The nanobody in this study covered a surface of a gammaproteobacterial inosine/xanthosine triphosphatase made up of a helix, a neighbouring strand and the loops around them.

Target sequence: MHHVVSATTNPAKIQAILQAFDEIFGEGSCHIESVSVESGVPEQPFGSEETRAGARNRVANARIAQPHADFWVAIEAGIDDGSTFSWVVIESADRRGEARSATPAVA

Starting nanobody: QVQLQESGGGLVAAGGSLRLSCAASGNIFRLLNMGWYRQAPGKERELVASISTDGVTKYADSVKGRFTISRDNAKNTVYLAMASLKPEDTAVYYCAAILIIGYNPPTNIKKAKQYWGQGTQVTVSS

A model of the two together, with the target as the first chain:
Amino acid sequence: MHHVVSATTNPAKIQAILQAFDEIFGEGSCHIESVSVESGVPEQPFGSEETRAGARNRVANARIAQPHADFWVAIEAGIDDGSTFSWVVIESADRRGEARSATPAVA
Amino acid sequence: QVQLQESGGGLVAAGGSLRLSCAASGNIFRLLNMGWYRQAPGKERELVASISTDGVTKYADSVKGRFTISRDNAKNTVYLAMASLKPEDTAVYYCAAILIIGYNPPTNIKKAKQYWGQGTQVTVSS
């Protein structure tokens, strides 16, 4: 059983995280807990770097909030030249994975 | 509200030691999960060490065996003892505190309040 902490409370983002982890580890192998944490950036981040910083900040706060997890995940949506996109930041122990998507929902 | 005051940074030769302190104001220190992050110029902020309210510690692989986080609830202070310092430990070190202020079982969502210090510079010379 893997413990996944979502640093976002948006239901669609939480579901996307669960689906991705189910695909990786198998259905029923993970449980998700959510923590409402601040991003340290505006609610509507502008540009890729501000959006990535928001996702990273959420993960940083979540890791201290729930240190007993296996994974900490944040999805931050942003706007760049009129297009929406998102950054996904995933951390475990000493590893970080990051990916940018053209849409908030990834899977 | 909680205010965090870091101290103990400075210039030290490689192989040396420093102890960082982070004093928390107020009367809720025992309820705070505490941690240290660091950020070197041009690099991403990274977790160095954390200590939960029940005393469970976590460390980055890069500092295991060299750094020790501890807390003193009587003094409302968290410490980071840094030994065998290397030039790559050069960074601004930030104290962070997180308070869980609520939990909604139907949604399985916890609410957290975050507090961050201003940072203290650690410079390790070769």
């Amino acid at each position: 059983m893997h413990h996944v902490v979502s640093a976002t409370t948006n239901p669609a983002k939480i579901q996307a995280i669960l689906q991705a982890f189910d695909e990786i580890f198998g259905e029923g192998s993970c449980h998700i807990e959510s923590v409402s944490v601040e991003s340290g950036v505006p609610e509507q981040p502008f540009g890729s770097e501000e959006t990535r910083a928001g996702a990273r900040n959420r993960v940083a706060n979540a890791r201290i909030a729930q240190p007993h997890a296996d994974f900490w995940v944040a999805i931050e949506a942003g706007i760049d030249d009129g297009s929406t996109f998102s950054w996904v930041v995933i951390e475990s122990a000493d590893r970080r994975g990051e990916a940018r998507s053209a849409t908030p929902a990834v899977a | 509200q909680v205010q965090l005051q870091e101290s103990g940074g400075g210039l030290v030769a490689a192989g040396g030691s420093l102890r960082l302190s982070c004093a928390a104001s107020g009367n809720i220190f025992r309820l705070l999960n505490m941690g240290w992050y660091r950020q070197a110029p041009g690099k991403e902020r990274e977790l160095v060490a954390s200590i939960s309210t029940d005393g469970v510690t976590k460390y980055a692989d890069s500092v295991k065996g060299r750094f020790t986080i501890s807390r003193d609830n009587a003094k409302n202070t968290v410490y980071l003892a840094m030994a065998s310092l290397k030039p790559e430990d050069t960074a601004v070190y930030y104290c962070a505190a997180i308070l869980i202020i609520g939990y909604n079982p139907p949604t399985n969502i916890k609410k957290a309040k975050q507090y961050w210090g201003q940072g203290t510079q650690v410079t390790v010379s070769s």

Residues are numbered sequentially along each chain, not by an antibody scheme. Every structure and outcome described here was predicted by a model, and none was checked by experiment.

At the start, the binder's N33 in CDR1, framework Y37 and I98 in CDR3 gathered around I64 on the target's helix. Further along CDR3, the binder's backbone paired with the target's strand at S34 and S36. Each variant was compared with its parent, the best design up to that point.

The first variant combined N33->M and G35->L in CDR1. With these changes, the binder may well bind the target far less avidly. In the parent, N33 hydrogen-bonded to the backbone of the target's I64 and A65 and rested against I64, while G35 only grazed I64. The variant could not be placed confidently on the target. Methionine cannot replace the amide's hydrogen bonds and leucine demands much more room than glycine, so either could have been responsible.

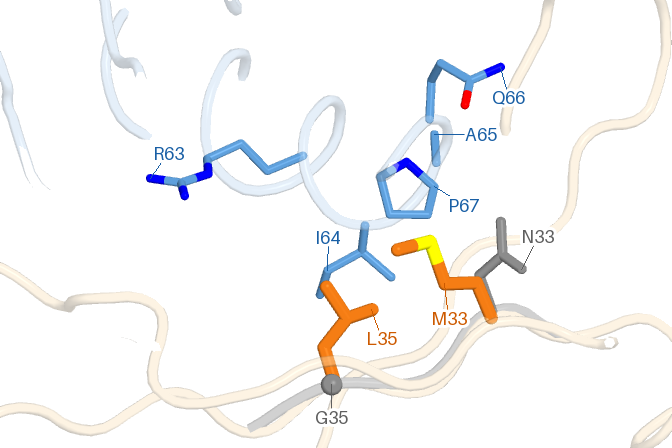
N33->M and G35->L near the target's I64 and A65, overlaid on the parent's pose, with old side chains gray, new ones orange and target residues blue. The close-ups each come from a single predicted structure, whose polar contacts are dashed; the text follows the consensus of the predictions, so the two can differ.

As a result of A112->F in CDR3, much of the predicted affinity was lost. The parent's A112 made a backbone hydrogen bond with the target's S36, and the variant had no reliable binding pose. Phenylalanine has the same backbone groups, so that contact does not explain the result. The ring may have been hard to accommodate in this parent.

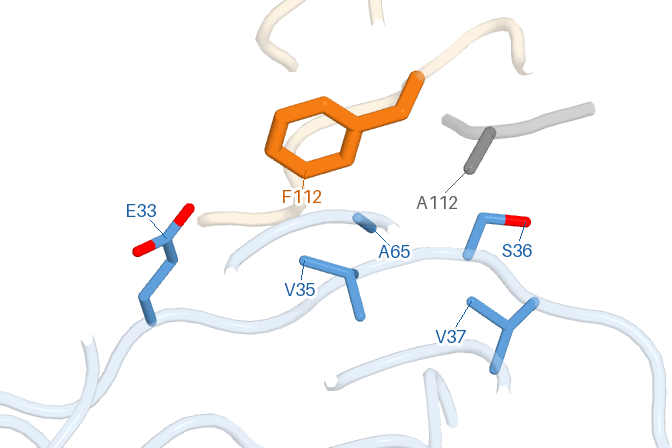
A112->F beside the target's V35, S36 and V37.

Pairing N33->T with G35->R pushed predicted binding sharply downward, and no trustworthy complex emerged. Threonine is polar but may not reach the target backbone as asparagine did. Arginine would also bring a long, charged side chain up to the target's hydrophobic I64.

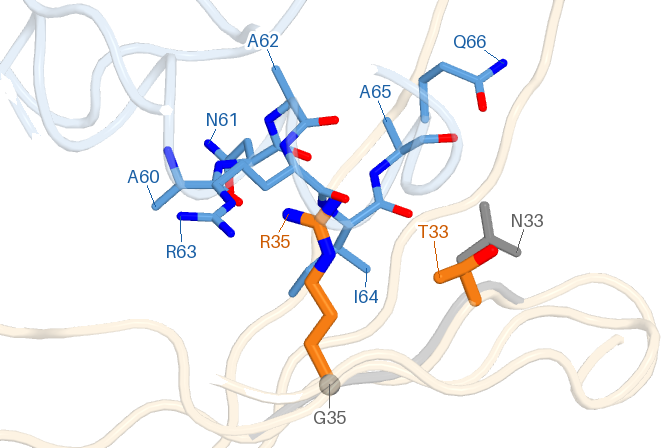
N33->T and G35->R overlaid on the parent's pose, near target residues A60 to Q66.

The next changes were G35->Y and, in CDR3, I109->P. The modelled hold on the target was far looser, with the binder's position left uncertain. I109 had packed against the target's T9 and S34. Proline offers less side chain for that purpose and constrains the backbone, while tyrosine might crowd the target's I64. Their effects could not be separated here.

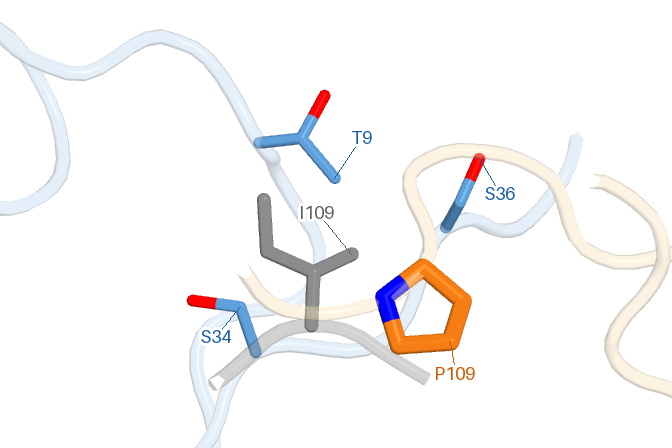
I109->P overlaid on the parent's pose, with the target's T9, S34 and S36.

In silico, the affinity of the variant carrying N33->K and N108->H declined steeply relative to the parent. N108, in CDR3, had hydrogen-bonded to the backbone of the target's I32 and paired backbone to backbone with S34. Both changes thus removed asparagines that engaged the target's main chain, a plausible reason why no dependable pose was found.

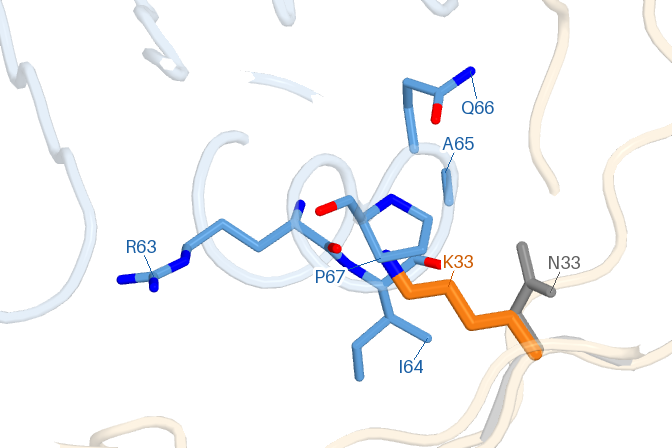
N33->K overlaid on the parent's pose, near the target's I64, A65 and P67.

The binder was then altered by I98->V in CDR3, and its predicted grip was greatly tightened. Isoleucine had packed against the target's N61, I64 and A65, whereas valine kept only I64 and A65. A lost contact does not itself explain a gain, but a side chain one carbon smaller may have let the binder settle more comfortably against the helix. This variant became the parent.

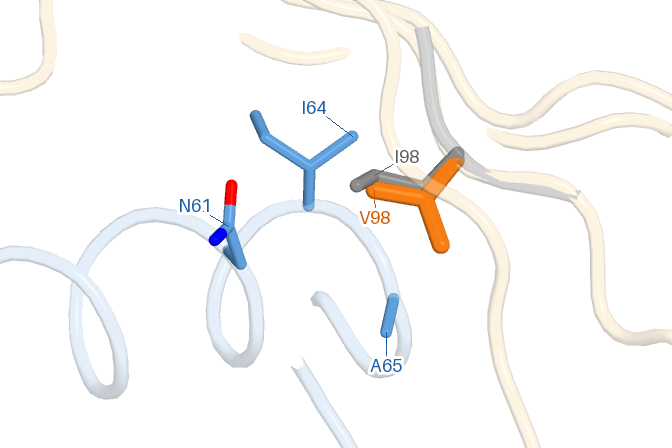
I98->V facing the target's N61, I64 and A65.

With A97->G, one position earlier in CDR3, the binder may well bind far less avidly. Alanine had only brushed the target's I64, yet the glycine variant lacked a convincing pose. So small a contact hardly accounts for this. Glycine may instead have made the base of the loop too flexible.

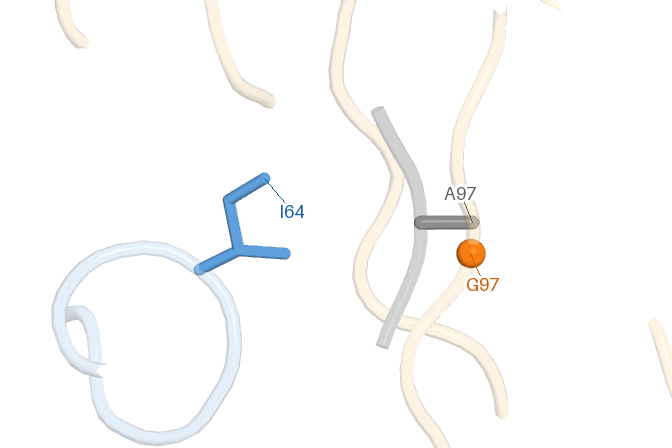
A97->G near the target's I64.

As a result of G35->Y together with S50->N in CDR2, computed affinity fell heavily. In the parent, G35 lay at the fringe of the target's I64, and S50 lightly touched I64 and P67. Both replacements were larger, and the binder could no longer be positioned with confidence. A light contact need not mean that there is room to spare.

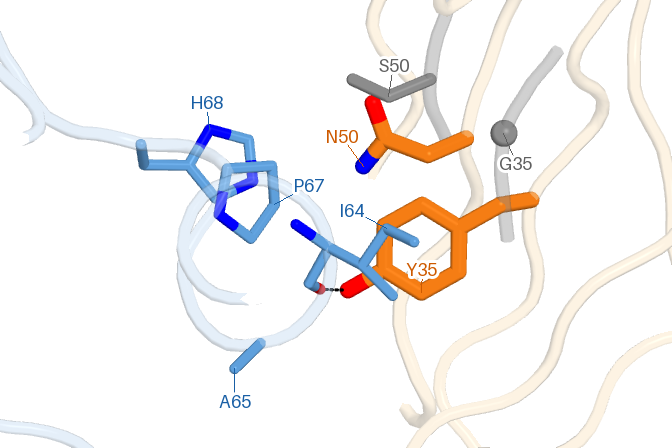
G35->Y and S50->N near the target's I64, A65, P67 and H68.

On its own, N33->E drove predicted binding far downward and left no credible pose. Asparagine's amide can donate hydrogen bonds to backbone carbonyls, such as those of the target's I64 and A65, whereas charged glutamate can only accept them. This single change suggested that the amide mattered, consistent with the earlier replacements at this position.

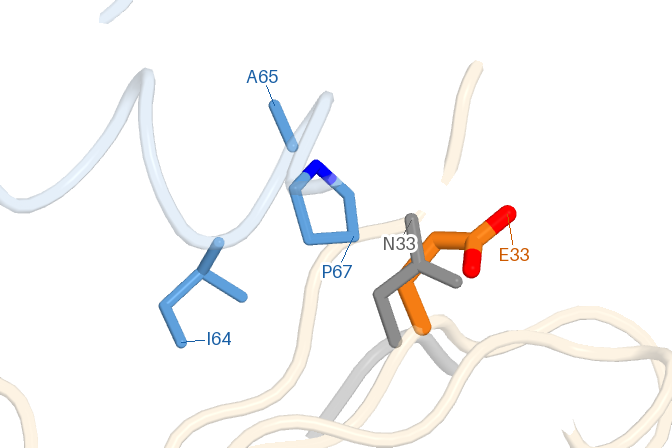
N33->E beside the target's I64, A65 and P67.

The following variant carried G35->Y alone. Its modelled hold was much looser, and its placement unresolved. Tyrosine was therefore enough to do the damage without the changes that had accompanied it before. The space between this position and the target's I64 was probably too tight for an aromatic ring.

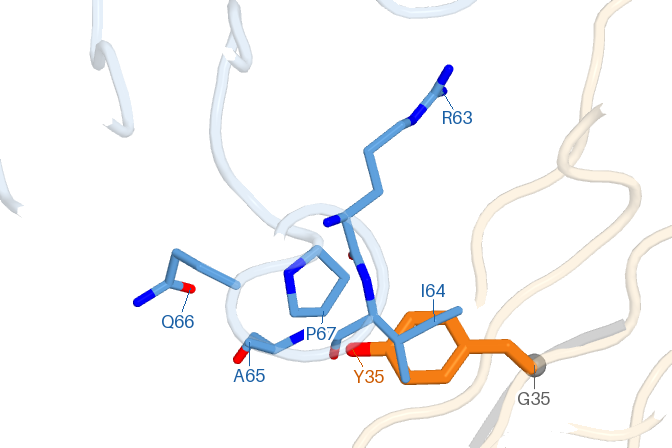
G35->Y overlaid on the parent's pose, near target residues R63 to P67.

In silico, the Q114->E variant's affinity dropped far below the parent's. This CDR3 glutamine had packed against the target's V37, E38 and N61 and hydrogen-bonded to the backbone of E38. Glutamate has almost the same shape, yet gave no reliable complex. The likely causes were the loss of a hydrogen-bond donor and the arrival of a negative charge beside the target's E38.

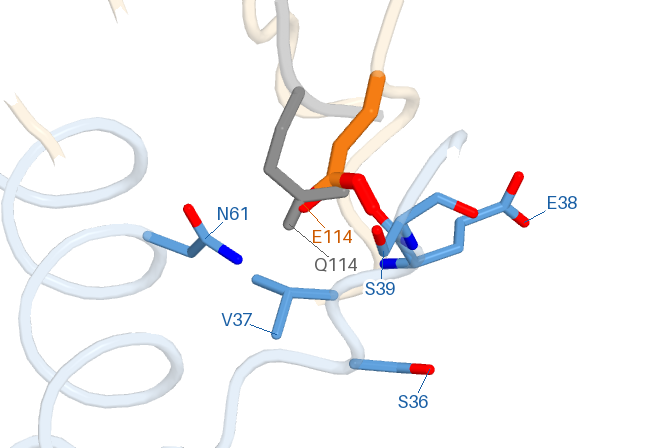
Q114->E near the target's V37, E38 and N61.

The binder was next altered by N33->S and, in CDR2, S52->T. Its predicted grip was greatly loosened, and its pose became doubtful. Serine may be too short to reproduce the bonds from N33 to the target's I64 and A65. S52 had only skimmed the target's P67 and H68, although harm from threonine's extra methyl group could not be excluded.

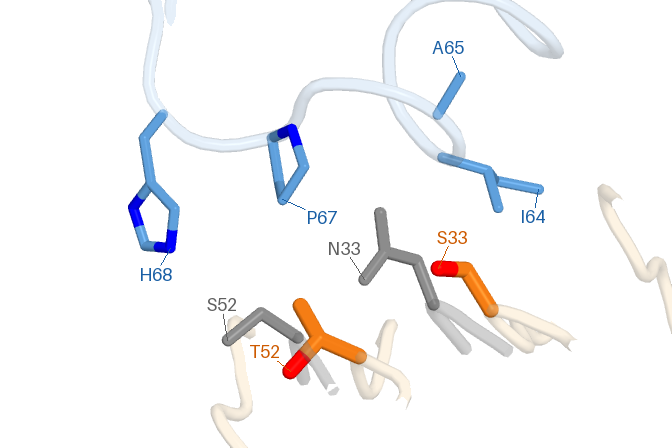
N33->S and S52->T near the target's I64, A65, P67 and H68.

With V56->R in CDR2 and Q114->S in CDR3, the binder may well bind the target more avidly. The new arginine packed against the target's H68, as valine had. Serine gave up glutamine's contact with the target's V37, but hydrogen-bonded to E38 and N61, bonded to E38 through its own backbone as well, and still packed against N61. Elsewhere, the binder's K58 came to rest on the target's H68, and its K113 formed a salt bridge with E38. A small hydroxyl side chain seemed to suit this polar spot, though neither change could be credited alone. Both were carried into the new parent.

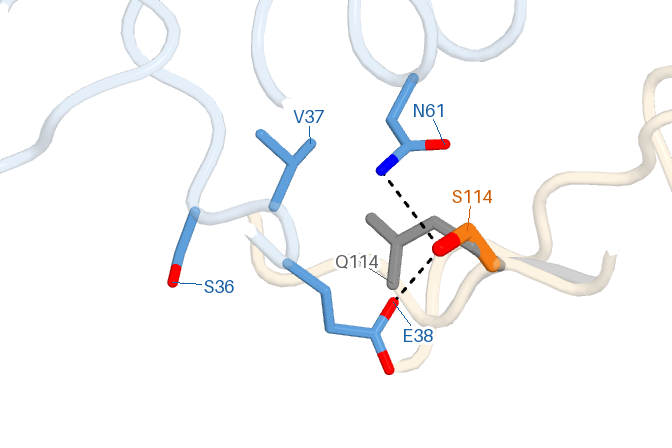
Q114->S among the target's S36, V37, E38 and N61.

As a result of S114->N, predicted affinity was lost. Asparagine still packed against the target's N61, but the hydrogen bonds to E38 and N61 disappeared. Being neutral and polar was evidently not enough, and serine's short reach probably placed its hydroxyl better. The parent kept S114.

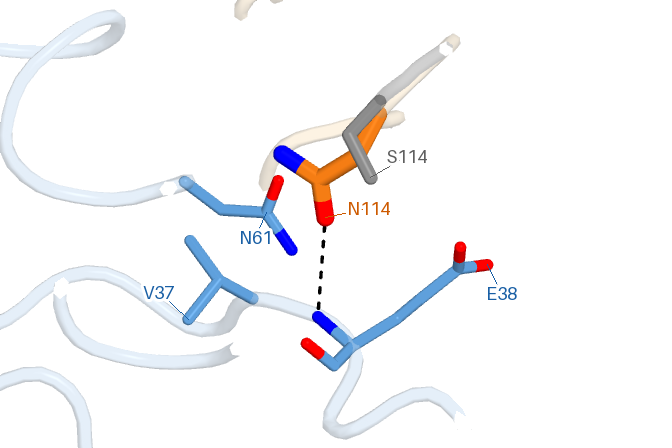
S114->N near the target's V37, E38 and N61.

Combining N33->Y with G35->E sent computed binding steeply downward, with no confident placement of the binder. Tyrosine removed the amide that had bonded to the backbone of the target's I64 and A65. Glutamate added bulk and charge where glycine had scarcely met I64. Either change could have disrupted this patch.

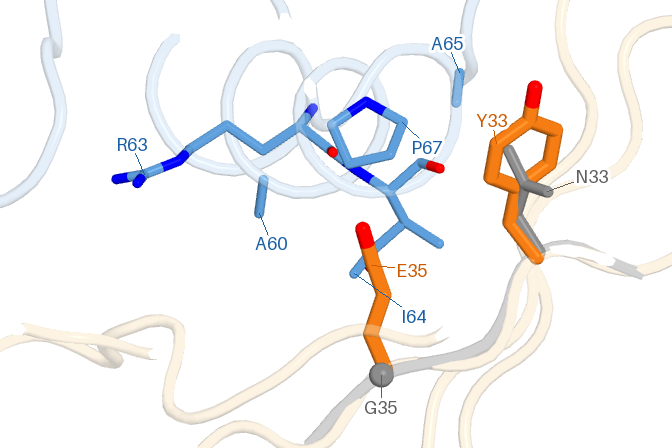
N33->Y and G35->E overlaid on the parent's pose, near the target's R63, I64 and A65.

Another variant joined G35->A with A112->F, and the modelled hold was tighter. Alanine packed against the target's I64, apparently filling a gap too small for the larger residues tried there. Phenylalanine kept the backbone bond to the target's S36 and added hydrophobic packing against V35, V37 and A65, spanning strand and helix. The binder's I109, K111 and K113 gained packing against the target's V35, S36 and E38, respectively. In exchange, the binder's K110 lost its salt bridge with the target's E33 and its backbone bond with S34, and the binder's E44 lost a salt bridge with the target's R96.

A112->F had been strongly unfavorable in the starting design, so its effect appeared to depend on its surroundings. G35->A or the changes already inherited may have allowed the ring to fit, but no variant settled which. Both changes were kept.

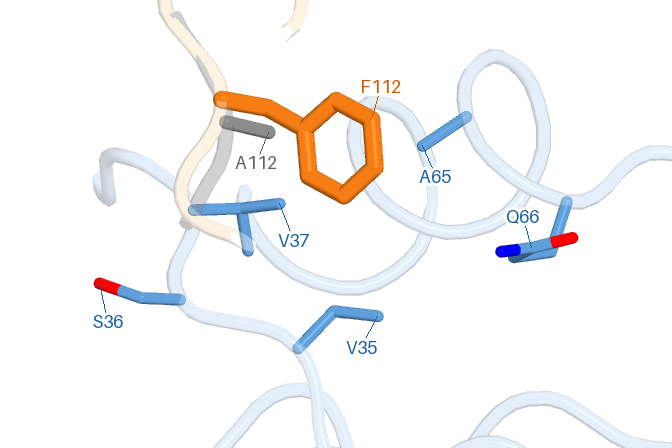
A112->F against the target's V35, S36, V37 and A65.

This variant was the best overall, carrying G35->A, V56->R, I98->V, A112->F and Q114->S. It had a confidently modelled interface and was predicted to bind far better than the starting nanobody.

Final sequence: QVQLQESGGGLVAAGGSLRLSCAASGNIFRLLNMAWYRQAPGKERELVASISTDGRTKYADSVKGRFTISRDNAKNTVYLAMASLKPEDTAVYYCAAVLIIGYNPPTNIKKFKSYWGQGTQVTVSS

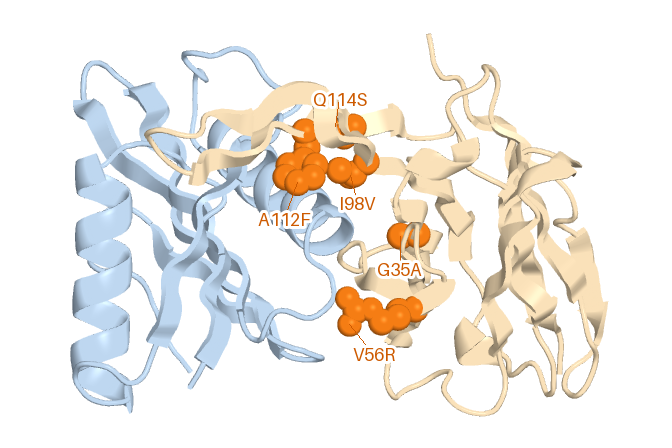
The final complex, with the target pale blue, the binder pale orange and the side chains that differ from the start shown as orange spheres.

For this target, the predictions favor a close fit around its I64 and A65. On the binder, that means asparagine at 33 to bond with the target backbone, alanines at 35 and 97, and a compact valine at 98. The framework's Y37 and W116 completed this patch and E44 paired with the target's R56, though none of the three was varied. Along the target's strand, the predictions favor preserved backbone pairing with S36, serine at binder position 114 to engage the target's E38 and N61, and phenylalanine at 112 in the company of the other retained changes. Arginine at binder position 56 was compatible with the target's H68, although its own benefit was never isolated. The predictions argue against replacing the binder's N33, putting large or charged residues at 35, using glycine at 97, or placing glutamate or asparagine at 114.